Biochemist: The target is a phage head-tail adapter protein from Lactobacillales, with this sequence: MARSIDTPLNDGLLEYGTIQTVRDEKTSKKTGEAFLKTGELFFNFASINVKFDTFQVSSLSTVDLKVKCYFVQGLQKSHKIKIVNELFEIESLDPTRDRRYIFLFLRKVGKWDDNNHFQAT

The starting binder is an antibody Fv, numbered sequentially along each chain: VH: QVQLVQSGAELKKPGSSVKVSCKASGYTFTSYWINWVKQAPGQGLEWIGRIFPEEDETHYNQDFKDKATLTVDKSTNTAYMELSSLRSEDTAVYYCARIYNLLLADWGQGTLVTVSS VL: DIQMTQSPSTLSASVGDRVTITCKASENIFSFLSWYQQKPGKAPKLLIYGASSLHTGVPSRFSGSGSGTDFTLTISSLQPDDFATYYCGQGLKKATTFGQGTKVEVK

This is the structural model for those sequences.
Amino acid sequence: MARSIDTPLNDGLLEYGTIQTVRDEKTSKKTGEAFLKTGELFFNFASINVKFDTFQVSSLSTVDLKVKCYFVQGLQKSHKIKIVNELFEIESLDPTRDRRYIFLFLRKVGKWDDNNHFQAT
Amino acid sequence: QVQLVQSGAELKKPGSSVKVSCKASGYTFTSYWINWVKQAPGQGLEWIGRIFPEEDETHYNQDFKDKATLTVDKSTNTAYMELSSLRSEDTAVYYCARIYNLLLADWGQGTLVTVSS
Amino acid sequence: DIQMTQSPSTLSASVGDRVTITCKASENIFSFLSWYQQKPGKAPKLLIYGASSLHTGVPSRFSGSGSGTDFTLTISSLQPDDFATYYCGQGLKKATTFGQGTKVEVK
Repeated sequence: MARSIDTPLNDGLLEYGTIQTVRDEKTSKKTGEAFLKTGELFFNFASINVKFDTFQVSSLSTVDLKVKCYFVQGLQKSHKIKIVNELFEIESLDPTRDRRYIFLFLRKVGKWDDNNHFQAT
Repeated sequence: QVQLVQSGAELKKPGSSVKVSCKASGYTFTSYWINWVKQAPGQGLEWIGRIFPEEDETHYNQDFKDKATLTVDKSTNTAYMELSSLRSEDTAVYYCARIYNLLLADWGQGTLVTVSS
Repeated sequence: DIQMTQSPSTLSASVGDRVTITCKASENIFSFLSWYQQKPGKAPKLLIYGASSLHTGVPSRFSGSGSGTDFTLTISSLQPDDFATYYCGQGLKKATTFGQGTKVEVK
């Protein structure tokens, strides 16, 4: 019955992980980016609250998306977030006081195209 | 294999109501949104609302808040849409569809509701 | 609610033509846009998700592009099976909205 009064996190499923630079073995030139998944989290989209969220992020103009996830140990600001084919950088993590949830303030850094090539913003 | 099977066509008089069913199979029914979509004859797709079966959480298009009521029966893996106070403009094909990670990938076959006097 | 505006409403084309359909969102939806194909008497079916990713079994003559607010569906060489109505759709902010549709018909 832990969810009887809380909205379930059912908007989508995100992946968190790291980015590996892909290089041409012959030329050593960068040819792309690969996403190395560490884990997955269910999430809801969350509205940016201008009054309160300015304490979490020094400039809200750098935040493209705010999401609410279940809290997980090991999620770090250095992780990247992938939603479908969009890649985001974590500007800030804001756990709830009861440590049931974590808000992620995200900045878009690129997307993967149909040929699985990364296109930076 | 995900399947959404809807109830058969309905012929209704103005002022009555209708309840369309959508029976789901091939996935965990309680874990995914069921969406309902209206398509009037010769018209486009119009989102009615969605229900999350685990919690009976609902979201409605403002235009359908007083027209449609979404429910589920978890014991039969069936979603329902009830349309009240039927009028001729409610004549349409109604679809249910499962959302998975922002995708409406699995659609029911549609249910024609005809309202005529 | 996020408004989705498609153009054109109707498009007359011949087999072999390159067809382009556009969809505009009233606010940023990133790449969280899907394209659907619908034939008369049938349910819509998913063609493209994430603005540019082809759904399983969709022919490679279909492609999608765009992000933010402006999106395009392209059929590189129209086939007889492609005469249908196409819809864009998005599901952000706890609501699904569709474009009004584009009917692709025989010239």

Where does it sit?

Structural biologist: It covers several target strands and neighbouring loops. VH meets the stretch from P8 to L13, VL lies over I83 to F88, and both reach F45. These structures, and every effect on binding, come from computational prediction rather than measurement. Each variant is compared with the baseline, the best design so far, and only an improvement replaces it.

Biochemist: What happens with VH E57Q and VL A95S together?

Structural biologist: VH E57 in CDR-H2 rests against target P8, while VL A95 in CDR-L3 has no lasting contact. The pair is predicted to be helpful and becomes the baseline. VH Q57 keeps P8 and adds a hydrogen bond to target N10, although VH R50 loses its salt bridge to target D11. VL S95 stays uninvolved. The new amide may explain the gain, but neither substitution is tested alone.

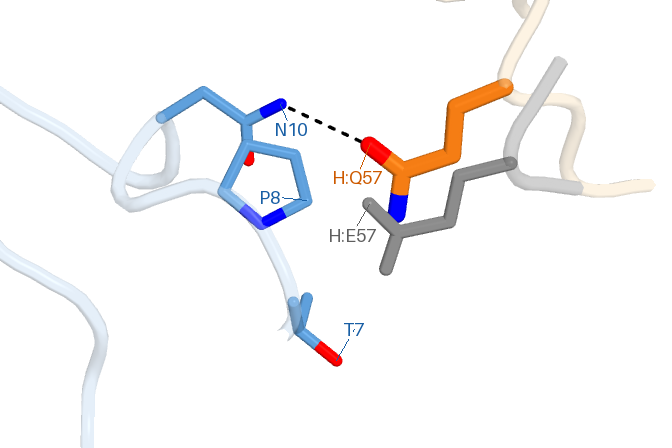
VH E57Q is shown with the old side chain gray, the new one orange, and target T7, P8 and N10 blue. In every panel, a dashed line is a polar contact in that particular model; some don't hold up in repeat predictions, and the text doesn't count them.

Biochemist: And VH N101G?

Structural biologist: This CDR-H3 asparagine lies against target L13 and hydrogen-bonds to its backbone. Predicted affinity is far lower with glycine. No reliable pose emerges, perhaps because removing the side chain costs an anchor and loosens the loop.

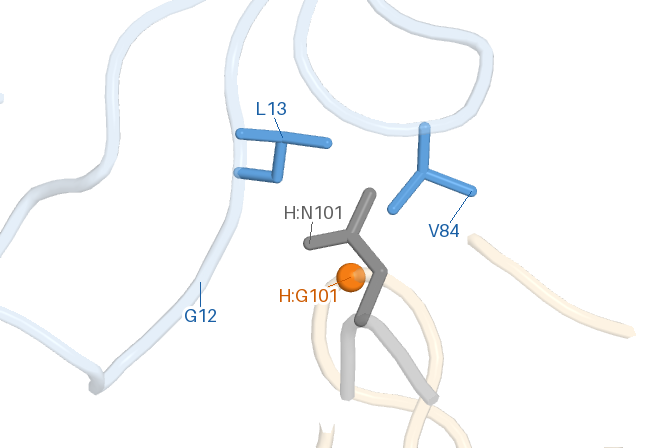
VH N101G is shown with target G12, L13 and V84.

Biochemist: What about VL L92I?

Structural biologist: This CDR-L3 leucine touches target F45. The substitution is predicted to be harmless, without a gain. Isoleucine keeps that contact, suggesting either hydrophobic shape serves, though a backbone hydrogen bond from VL G66 to target K111 disappears.

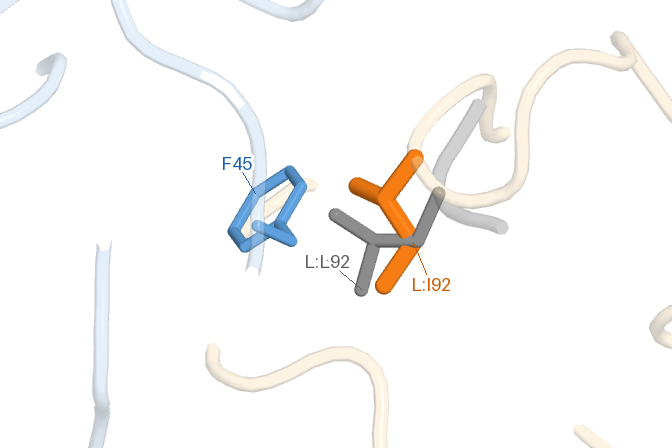
VL L92I is shown beside target F45.

Biochemist: How does VH I99E fare?

Structural biologist: VH I99, in CDR-H3, makes no consistent target contact. Glutamate is predicted to be very harmful on this baseline. The binder cannot be placed with confidence, and direct contacts don't explain why.

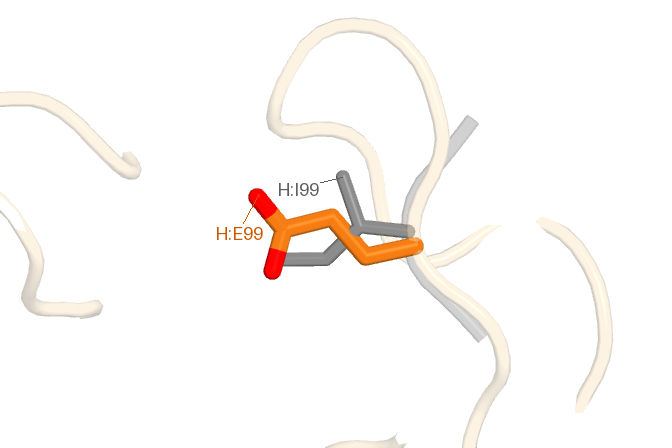
VH I99E is laid onto the earlier pose, with no target residue close enough to draw.

Biochemist: What does VH E55N do?

Structural biologist: VH E55 in CDR-H2 leans on target P8. Predicted affinity is about the same. Asparagine still meets P8, so the charge seems dispensable. The bridge from VH R50 to target D11 returns without evident benefit.

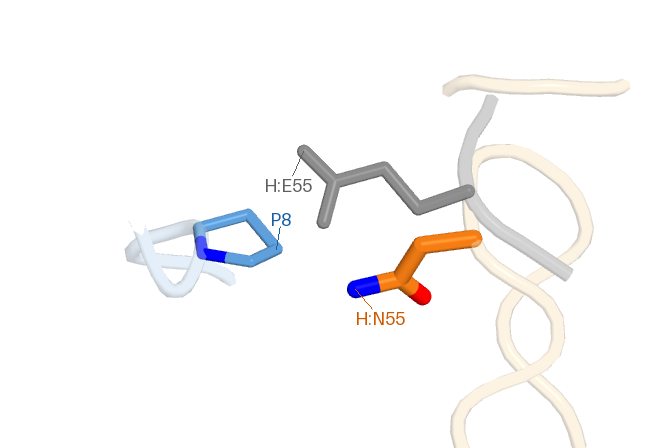
VH E55N is shown beside target P8.

Biochemist: And VH N101Y with VL S31D?

Structural biologist: VH N101 holds target L13, while VL S31 in CDR-L1 hydrogen-bonds to target N85 and E86. The pair is predicted to be severely harmful, leaving no trustworthy pose. Tyrosine may be too bulky, and aspartate may repel E86, but their effects can't be separated.

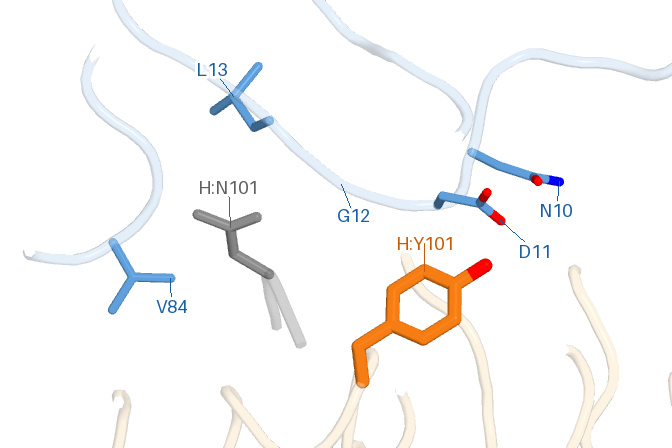
VH N101Y is laid onto the earlier pose near target N10, D11, G12, L13 and V84.

Biochemist: What about VH L103Y?

Structural biologist: This CDR-H3 leucine has no persistent target contact. Predicted affinity is higher, so tyrosine joins the baseline. It makes no steady contact either, but VH R50 regains target D11, while VL G66 loses its bond to target K111. The benefit is probably indirect, perhaps through support of the loop.

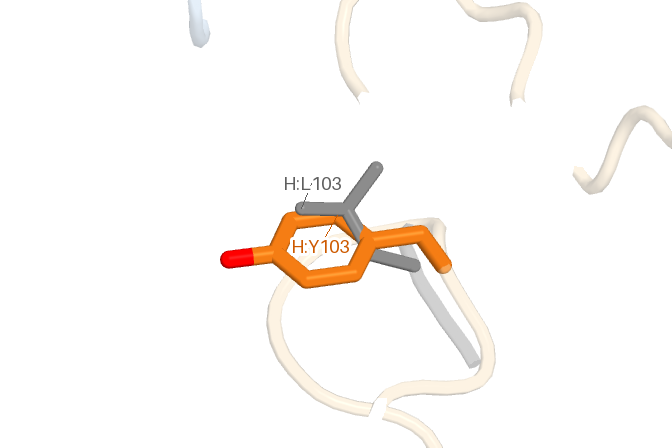
VH L103Y is shown, with no target residue close enough to draw.

Biochemist: Suppose VH I99E and VL L92I come together?

Structural biologist: VH I99 has no regular target partner, and VL L92 touches target F45. The combination is predicted to be harmless, though no better. VL I92 keeps F45, and VH E99 stays out of contact.

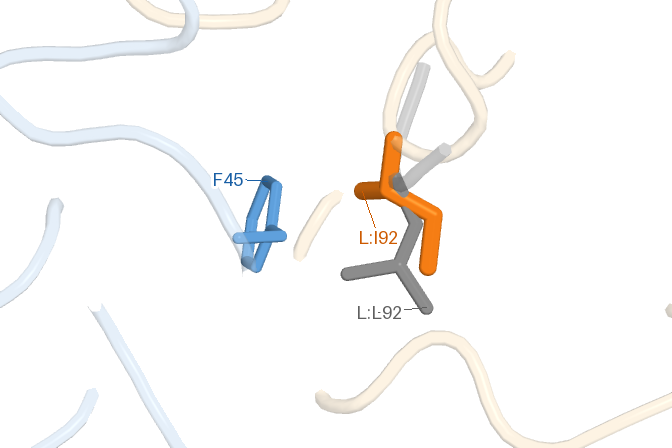
VL L92I is shown next to target F45.

Biochemist: And VL L92I with VL K93G?

Structural biologist: VL L92 meets target F45, while its CDR-L3 neighbour K93 has no stable contact. Predicted affinity is essentially unchanged. Isoleucine again holds F45 and glycine gains no partner, so the lysine appears unnecessary.

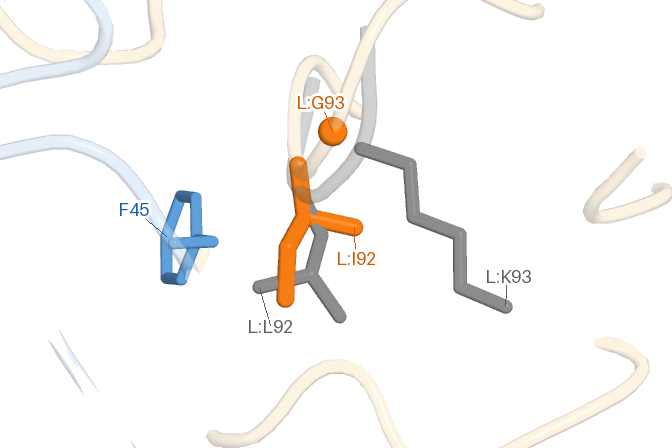
VL L92I and K93G are shown with target F45.

Biochemist: What does VH I99E alone do on this baseline?

Structural biologist: The isoleucine still lacks a steady target contact. This time the substitution is predicted to be neutral, and glutamate finds no partner either. Only VH L103Y distinguishes this variant from the earlier single substitution, so the tyrosine may help the loop tolerate a charge.

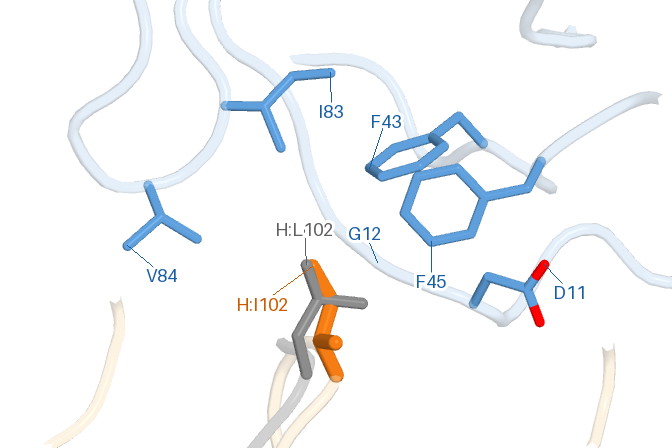
VH L102I is shown with target D11, G12, F43, F45, I83 and V84.

Biochemist: Before that is settled, how does VH L102I compare?

Structural biologist: This CDR-H3 leucine presses against target F45. Predicted affinity is lower. Isoleucine only grazes target D11, F45, I83 and V84. Packing is also lost between VH N101 and target L13, and between VL S67 and target K111, although VL G66 regains its bond. Branching nearer the backbone probably spoils the fit. Neither this substitution nor VH I99E enters the baseline.

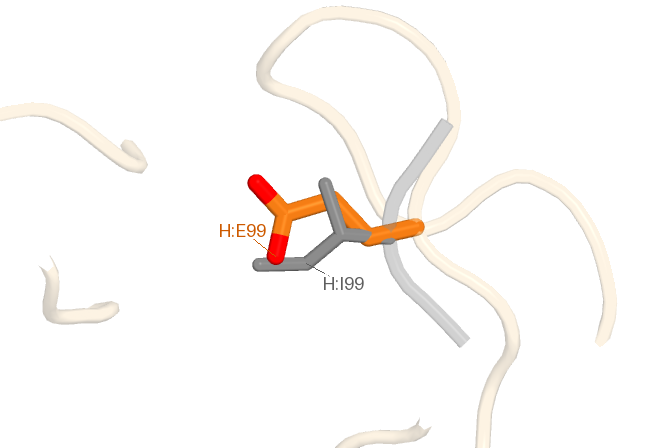
VH I99E is shown, with no target residue near enough to draw.

Biochemist: What happens with VL G50K?

Structural biologist: This CDR-L2 glycine hydrogen-bonds through its backbone to target N85. Lysine is predicted to be very harmful. No dependable pose remains, probably because a long side chain has no room at such close approach.

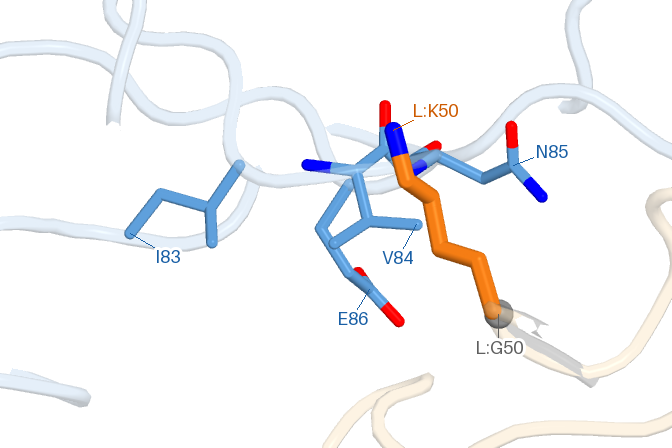
VL G50K is laid onto the earlier pose near target I83, V84, N85 and E86.

Biochemist: And VL G50A?

Structural biologist: It replaces the same glycine beside target N85, and predicted affinity is lower. The backbone bond survives, but VH N101, VL F32 and VL Y49 lose their packing against target L13, F45 and V84, respectively. Even a methyl group seems to nudge the surfaces apart.

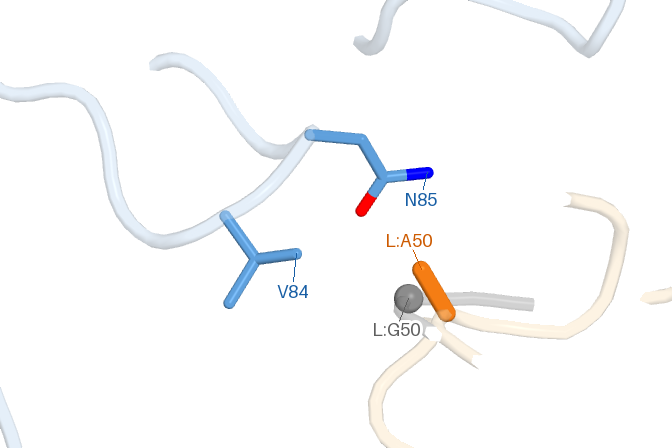
VL G50A is shown with target V84 and N85.

Biochemist: How about VH W33F?

Structural biologist: This CDR-H1 tryptophan lies against target N10 and hydrogen-bonds to its backbone. Phenylalanine is predicted to be helpful and is carried forward. It keeps the packing without the hydrogen bond, while VL F32 loses target F45. The smaller ring may fit more easily, but the contacts don't explain the gain.

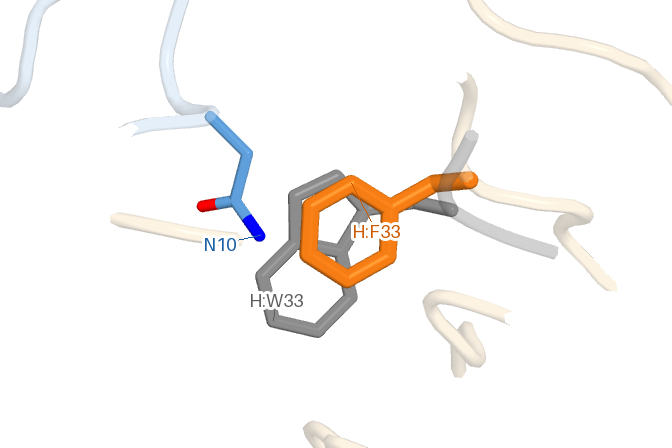
VH W33F is shown beside target N10.

Biochemist: What does VL S52V do?

Structural biologist: This CDR-L2 serine hydrogen-bonds to the backbone of target W112 and touches D113 and D114. Predicted affinity stays about level. Valine keeps the packing but lacks the hydroxyl, suggesting that bond contributes little.

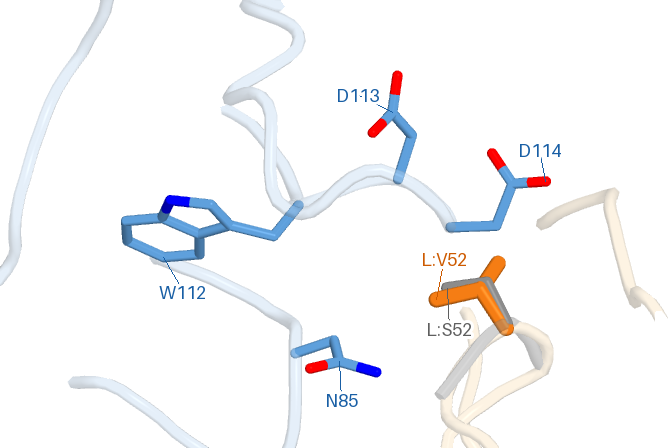
VL S52V is shown with target N85, W112, D113 and D114.

Biochemist: And VH N101S?

Structural biologist: The asparagine now nestles against target G12 and L13, bonding to the L13 backbone. With serine, predicted affinity is far lower. The hydrogen bond persists, but the packing goes, as does a bond from VL S67 to target K108. Together with glycine, this suggests that filling the space matters alongside polarity.

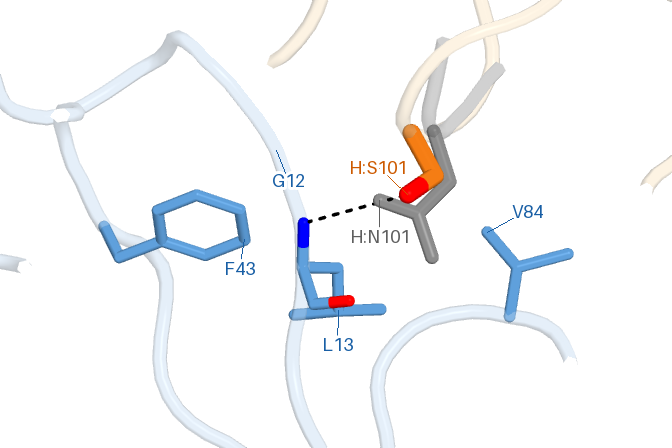
VH N101S is shown with target G12, L13, F43 and V84.

Biochemist: What about VH F52W with VL S31R?

Structural biologist: VH F52 in CDR-H2 covers target P8 and N10, and VL S31 bonds to target E86 through both backbone and side chain. The pair is predicted to be very harmful, with no convincing pose. Either larger residue could crowd the interface, even though arginine's charge complements E86.

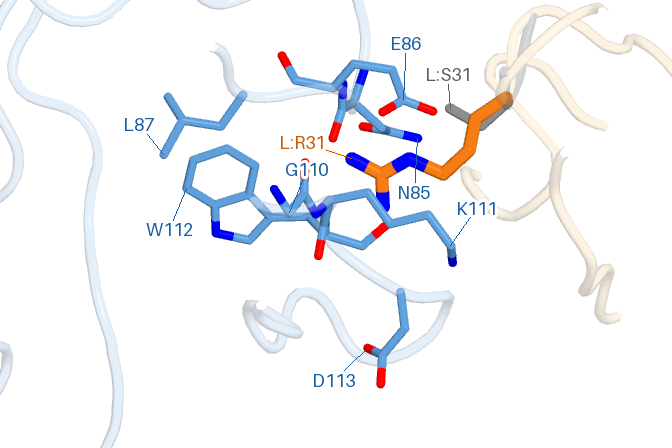
VL S31R is laid onto the earlier pose near target N85 to L87 and G110 to D113.

Biochemist: Which design comes out best?

Structural biologist: The one carrying VH W33F, E57Q and L103Y with VL A95S. Its predicted affinity is far higher than the starting design's, and its interface is confidently modelled. Its sequence is: VH: QVQLVQSGAELKKPGSSVKVSCKASGYTFTSYFINWVKQAPGQGLEWIGRIFPEEDQTHYNQDFKDKATLTVDKSTNTAYMELSSLRSEDTAVYYCARIYNLYLADWGQGTLVTVSS VL: DIQMTQSPSTLSASVGDRVTITCKASENIFSFLSWYQQKPGKAPKLLIYGASSLHTGVPSRFSGSGSGTDFTLTISSLQPDDFATYYCGQGLKKSTTFGQGTKVEVK

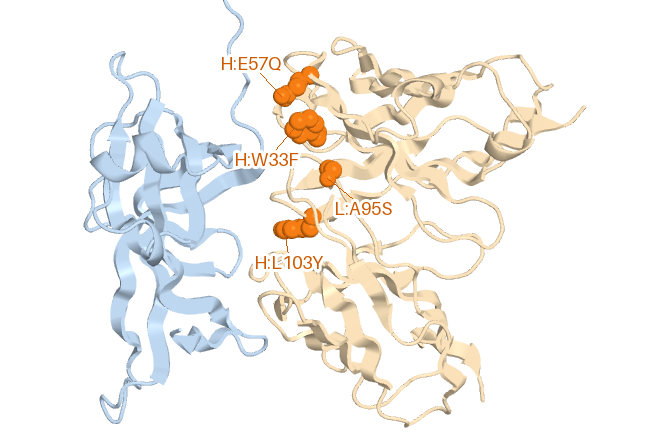
The whole final complex shows the target pale blue, the binder pale orange, and side chains that differ from the start as orange spheres.

Biochemist: So what does this target want from a binder?

Structural biologist: The predictions favor a close fit at three positions: asparagine at VH 101 against target G12 and L13, leucine at VH 102 against target F45, and glycine at VL 50 beside target N85. Around target P8 and N10, they favor phenylalanine at VH 33, and possibly phenylalanine at VH 52 and glutamine at VH 57. A small hydrogen-bonding serine at VL 31 seems to suit target E86, though the evidence for those last three comes from paired substitutions. Tyrosine at VH 103 appears to help indirectly.

VH 55, VL 52 and VL 92 tolerate the modest changes tried. The predictions argue against shrinking VH N101, moving the branch of VH L102, or adding a side chain at VL G50, where even a retained hydrogen bond does not make up for lost packing.